# Nanobody variants against a Bacteroidota CHRD domain-containing protein

The target is a CHRD domain-containing protein from Bacteroidota, or one domain of it: MHTQTADAKGQSRTYTAHLSGDEEVPAVPTNATGQAIFHLSKDGTSISYKLIVANIGSVRFGHLHLAPRGANGPVVVDLVGRTEPSPQGVIAEGVITSASLRGPLLGQPISALLAALEAGNIYTNVHSDEYPGGEIRGQVR

The starting binder is a nanobody (VHH): QLQLVESGGGLVQAGGSMRLSCAASRNIIGYLMGWHRQAPGKQRELVAKIFGFFTIFADSVKGRFTISRDNTKNTVYLQMNSLKVEDTAVYYCAAEDVVYLPEYWGQGTQVTVSS

Backbone model:
């Protein structure tokens, strides 16, 4: 069995985020939770993902943002737009390429996103109608 | 509700320099700030963006333009050096709220580079 985990050199092919309201800045009192799972392609040029939510009343957007834990930063990737109300489970699956990058990463290769992620500067955020600035958030690591 | 007012444009000789300013109506720390430009008959194009220490430039201006911000004055600057006739355009300041995500735009300032 082969699994992909972070190695001693700090490079991995699988990354995750655990999303909760207490990771928002400022913290959000919500029972909503989420998970985001990312897999780097073998050639290093794309990242596939799944975004999973529970107990959230609405989803307006799901994004990757550029900032360290505890700070807010600009959007760098769009993961999902508005869903049907009260979604549960996988709300998005897709592939991130260099063409997906925007904001301060616009025009950069996937390796720039990976460098920011490895430095602890990428977070997943889910925006809702109740919390338009974000309801659940987690750093990608 | 964020208002942006550009200034500093005008006529300049090719090879010269000019600094544009964008004054914001309130604190800009939580905004991805930028400059775009639009030449007659062309689509608006990115010139530069700044957030914290991160900056990005269009290829056509790299090495000639710099962008900076003064948070105490709620102002963003575009320093344009080695100007070319091709840099003639209306320059617009833009801001994206990094939390709530709406974009705000100024009215623009004309830059004309003569040979």
């Amino acid at each position: 069995m082969h699994t992909q985990t972070a190695d001693a050199k700090g490079q991995s092919r699988t990354y995750t985020a655990h999303l909760s309201g207490d990771e928002e800045v400022p913290a959000v009192p919500t029972n909503a939770t989420g998970q985001a799972i990312f897999h780097l392609s073998k050639d290093g040029t794309s990242i596939s993902y799944k975004l999973i939510v529970a107990n959230i009343g609405s989803v307006r957007f799901g994004h990757l943002h550029l900032a360290p834990r505890g700070a807010n930063g600009p959007v760098v990737v769009d993961l999902v737009g508005r869903t049907e109300p009260s979604p549960q489970g996988v709300i998005a699956e897709g592939v991130i390429t260099s063409a997906s990058l925007r904001g301060p990463l616009l025009g950069q290769p996937i390796s720039a996103l990976l460098a920011a992620l490895e430095a602890g500067n990428i977070y997943t955020n889910v925006h809702s109608d109740e919390y338009p600035g974000g309801e659940i958030r987690g750093q990608v690591r | 509700q964020l208002q942006l007012v550009e200034s500093g444009g005008g006529l300049v000789q090719a090879g010269g320099s000019m600094r544009l300013s964008c004054a914001a109506s309130r604190n800009i720390i939580g905004y991805l700030m930028g400059w775009h430009r639009q030449a007659p008959g062309k689509q608006r194009e990115l010139v530069a963006k700044i957030f914290g220490f991160f900056t990005i430039f269009a290829d056509s201006v790299k090495g000639r333009f710099t962008i900076s911000r003064d948070n105490t004055k709620n102002t963003v600057y575009l320093q344009m050096n080695s100007l070319k006739v091709e840099d003639t355009a209306v320059y617009y300041c833009a801001a994206e709220d990094v939390v709530y995500l709406p974009e705000y735009w100024g009215q623009g300032t004309q830059v004309t580079v003569s040979s």

The site consists largely of target loops rich in glycine and proline. The binder's CDR3 meets the target's Asn72 to Val75 loop and its Pro132 and Gly133, while CDR1 and CDR2 cover target Leu66, Gly73, Pro74, Pro104 and Leu106. Numbering runs sequentially along each chain and follows no antibody scheme. All structures here are computed, and each effect reflects a model's assessment of the interface, with nothing measured.

## CDR3 residues 99 to 101

L101S replaces a binder leucine that rests against target Val75. The predicted loss is large relative to the starting design, which is the running best. The model finds no reliable placement for the variant, so new contacts cannot be assigned. Serine is probably too small and polar to cover the valine.

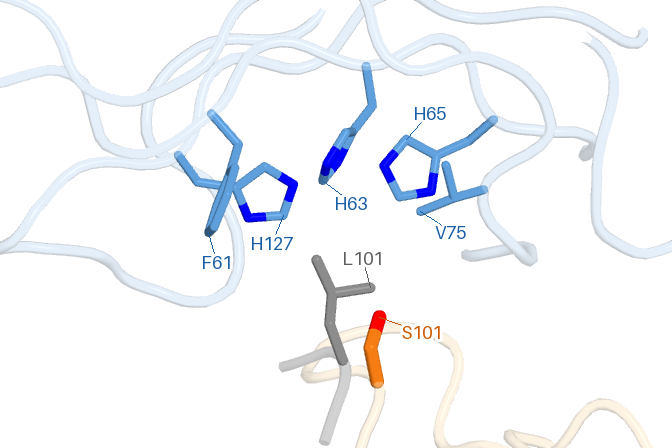
L101S is shown near target Phe61, His63, His65, Val75 and His127, with the old side chain in gray, the new one in orange and target residues in blue. These views use one predicted model apiece and draw its polar contacts as dashes; the text follows the consensus of the predictions, so the two can differ.

V99F+Y100Q changes binder Val99, which touches target Asn72 and Gly133, and binder Tyr100, which lies against target Pro132 and Gly133. Predicted binding is greatly reduced, and the docking becomes uncertain. Crowding at position 99 or removal of the ring at 100 could be responsible, but the pair does not separate them.

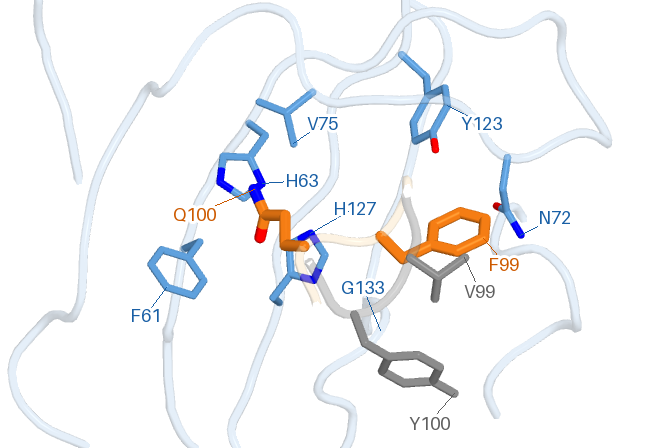
V99F+Y100Q is overlaid on the earlier design's pose, near target residues including Asn72, Val75, His127 and Gly133.

L101Q puts glutamine in place of the leucine on target Val75. This variant is predicted to bind worse and has no dependable pose. The loss is smaller than with serine, perhaps because the longer side chain retains some of leucine's bulk despite its polar tip.

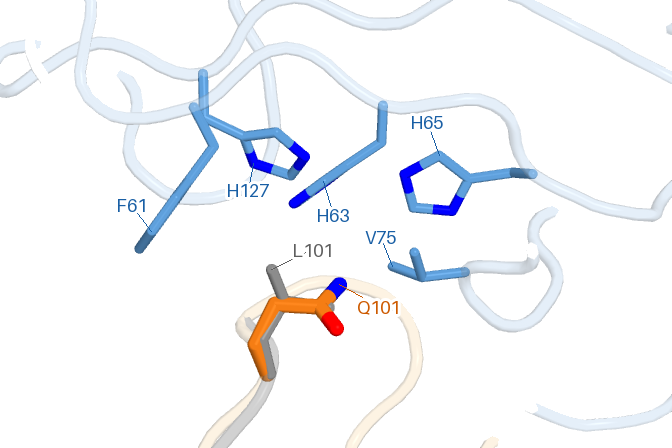
L101Q is shown with target Phe61, His63, His65, Val75 and His127.

V99T exchanges a methyl group for a hydroxyl on the valine beside target Asn72 and Gly133. The predicted effect is strongly negative, and the binder's position is unresolved. Since threonine nearly matches valine in shape, the result suggests that this position needs to be nonpolar.

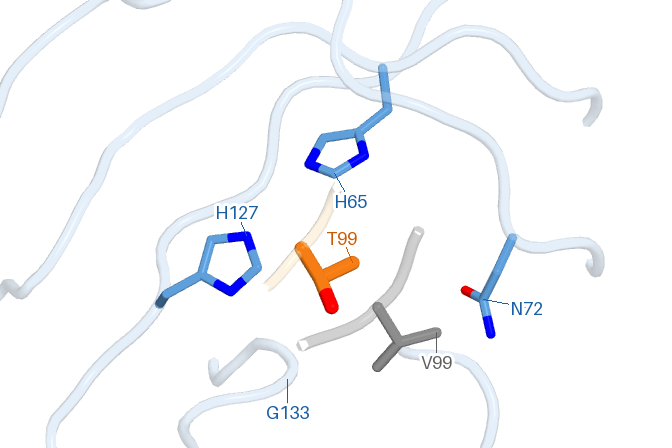
V99T is superimposed on the earlier pose beside target His65, Asn72, His127 and Gly133.

V99A+Y100T shortens both binder side chains that span target Asn72, Pro132 and Gly133. By the model, the variant is far less likely to bind. No trustworthy complex emerges. Lost nonpolar surface is a plausible cause, although neither edit can be blamed alone.

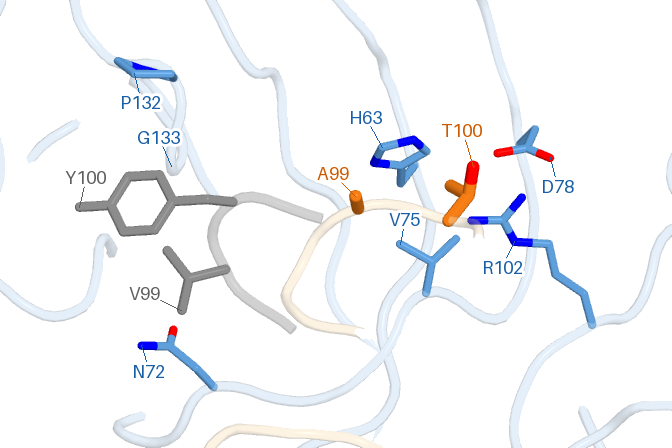
V99A+Y100T is laid onto the earlier pose, near target residues including Asn72, Val75, Pro132 and Gly133.

## Around target Asn72, Gly73 and Pro74

F51M substitutes methionine for the CDR2 phenylalanine lying over target Gly73 and Pro74. A large predicted loss follows, with no settled binding geometry. Glycine leaves the backbone exposed and proline offers a nonpolar ring, so a flat aromatic face likely fits them better than a flexible chain does.

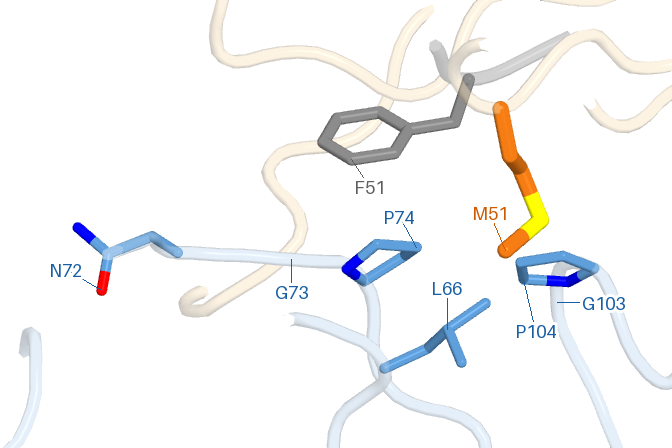
F51M is overlaid on the earlier pose, with target Leu66, Gly73, Pro74 and Pro104 among the residues drawn.

V98S alters the CDR3 valine that contacts target Asn72, Gly73 and Pro74. The variant is predicted to bind much worse, and the model cannot place it with confidence. Serine probably lacks the branched hydrocarbon needed to sit closely against this loop.

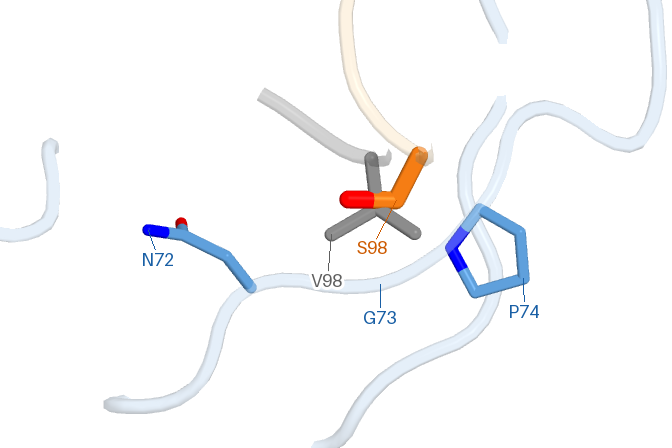
V98S is shown beside target Asn72, Gly73 and Pro74.

V99E introduces a negative charge where the binder's valine meets target Asn72 and Gly133. Predicted binding is sharply reduced, and the new contacts are undetermined. Removing water from a carboxylate is costly, so this result, like V99T, is consistent with a need for a nonpolar residue. The starting design remains the running best.

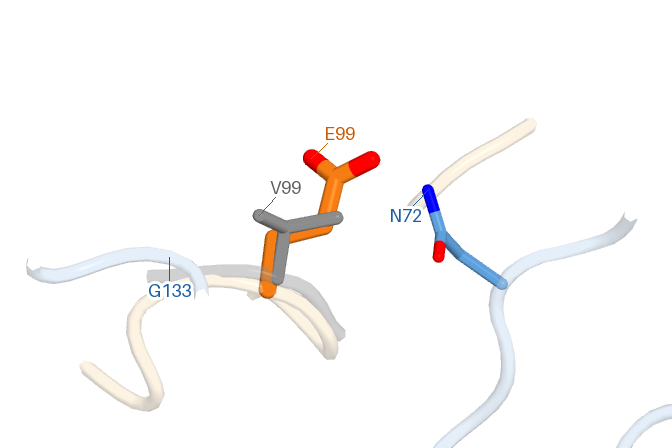
V99E is superimposed on the earlier pose next to target Asn72 and Gly133.

## The flank of CDR3

P102D replaces a binder proline that has no persistent contact with the target. Predicted binding is improved, and the variant becomes the running best. Asp102 makes no lasting contact either, so contacts do not explain the gain. One possibility is that lifting proline's backbone constraint lets the neighboring CDR3 residues settle more favorably.

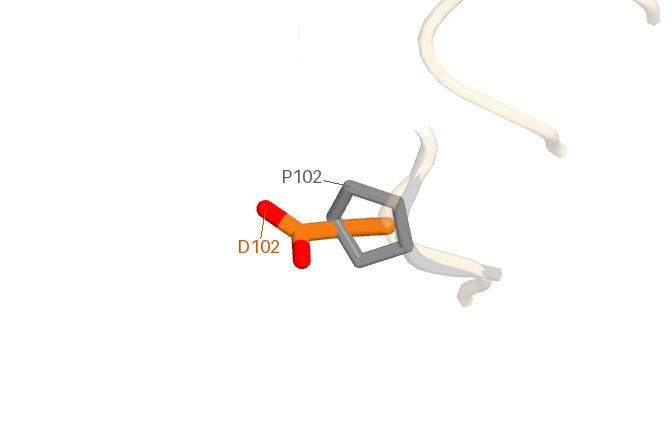
P102D is shown with no target residue near enough to be drawn.

## CDR2 at target Leu66 and the Pro104 loop

F54Y+I56V edits binder Phe54, which touches target Leu66, and binder Ile56, which in the running best touches target Pro104. The predicted gain is large, and both edits are carried forward with P102D. Tyr54 keeps Leu66 and also reaches target Pro104 and Leu105, while Val56 meets Pro104 and Leu106. Broader coverage of this hydrophobic patch likely accounts for the gain, although the share of each edit is unknown.

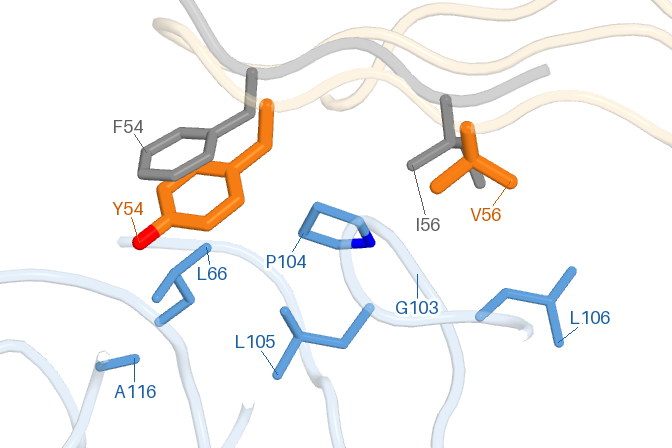
F54Y+I56V is shown with target Leu66, Gly103, Pro104, Leu105, Leu106 and Ala116.

Y54M replaces the new tyrosine spanning target Leu66, Pro104 and Leu105. The predicted effect is negative, so Tyr54 stays. Met54 reaches only Leu66, and binder Leu32 also loses its contact with target Gly103. A broad, rigid ring seems better able to bridge the strand bearing Leu66 and the adjacent loop.

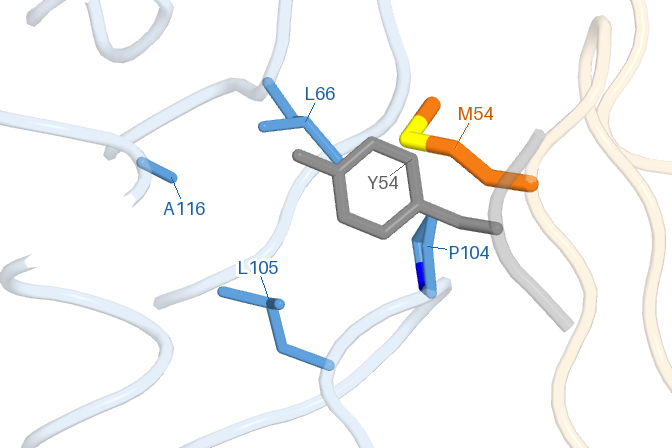
Y54M is shown with target Leu66, Pro104, Leu105 and Ala116.

## CDR3 at target Pro132 and Gly133

Y100T, now made alone, removes the binder ring that covers target Pro132 and Gly133. By the model, this variant is less likely to bind than the running best, and it is dropped. Thr100 has no stable contact with the target, and binder Leu101 no longer touches target His127, its partner in the running best. Threonine appears too short to reach the proline, and the tyrosine may also help position Leu101.

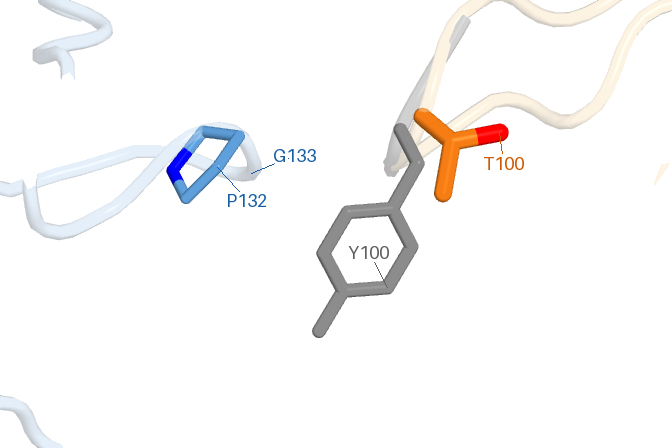
Y100T is shown beside target Pro132 and Gly133.

## Between target Pro74 and Pro104

F51W enlarges the binder ring on target Gly73 and Pro74. The variant is predicted to bind better and becomes the running best. Trp51 retains those contacts and extends to target Pro104. Together with F51M, this suggests that the position favors aromatic surface, with the larger indole able to link two target loops.

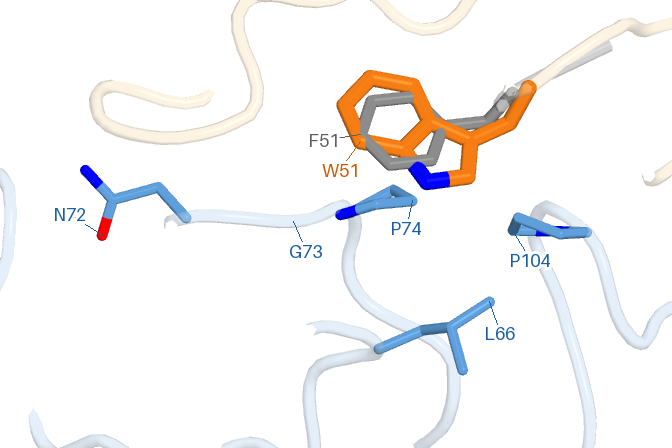
F51W is shown with target Leu66, Asn72, Gly73, Pro74 and Pro104.

K49T shortens a CDR2 lysine that lies against target Gly103 in the running best. Predicted binding is essentially unchanged, and Lys49 is retained. Thr49 makes no consistent target contact, which implies that the lysine's contact contributes little.

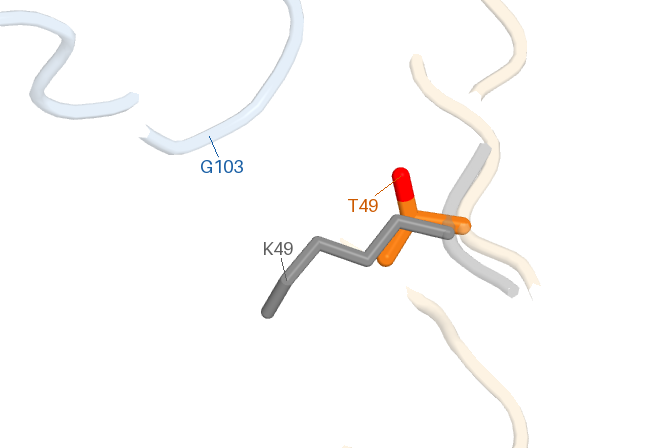
K49T is shown near target Gly103.

L32D places aspartate at the CDR1 leucine touching target Pro74, Gly103 and Pro104. The result is a large predicted loss, and the edit is not kept. Asp32 holds on to Pro74 alone. The prolines and glycine offer no positive charge to compensate a carboxylate, which probably makes it a poor substitute for a hydrophobic bridge between the loops.

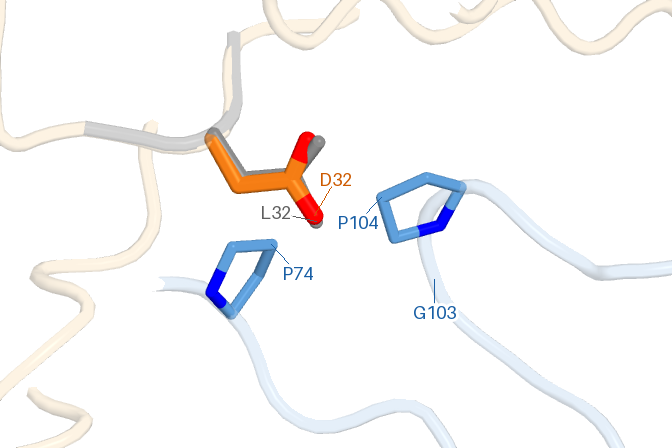
L32D is shown with target Pro74, Gly103 and Pro104.

## The whole interface

The best design overall is F51W+F54Y+I56V+P102D, predicted to bind far better than the start and modelled with a confident interface: QLQLVESGGGLVQAGGSMRLSCAASRNIIGYLMGWHRQAPGKQRELVAKIWGFYTVFADSVKGRFTISRDNTKNTVYLQMNSLKVEDTAVYYCAAEDVVYLDEYWGQGTQVTVSS

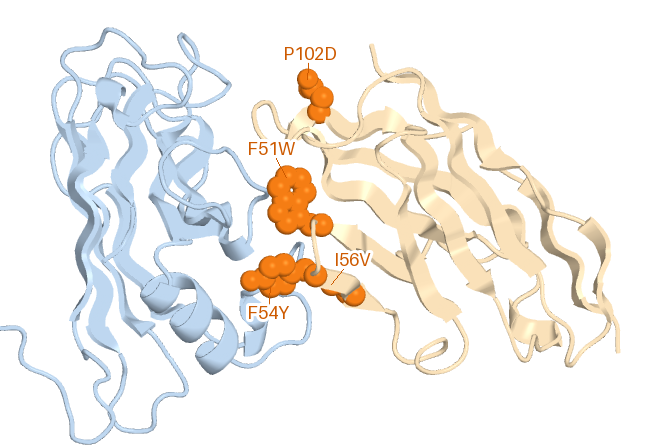
The final complex is shown with the target in pale blue, the binder in pale orange and the side chains that differ from the start as orange spheres.

The predictions favor a binder that lays aromatic and aliphatic side chains across the target's proline and glycine loops. In the binder's CDR1 and CDR2, they favor leucine at 32 and tryptophan at 51 to bridge target Pro74 and Pro104. Tyrosine at 54 paired with valine at 56 covers the patch formed by target Leu66 and Pro104 to Leu106.

In CDR3, the model prefers compact, nonpolar valines at 98 and 99 beside target Asn72, tyrosine at 100 over target Pro132 and Gly133, and leucine at 101 near target Val75 and His127. Aspartate is favored over proline at binder position 102 despite having no steady contact, and position 49 accepts lysine or threonine about equally.

The predictions argue against negative charge at binder positions 32 and 99, polar replacements at 98, 99 and 101, and removal of the aromatic rings at 51, 54 and 100.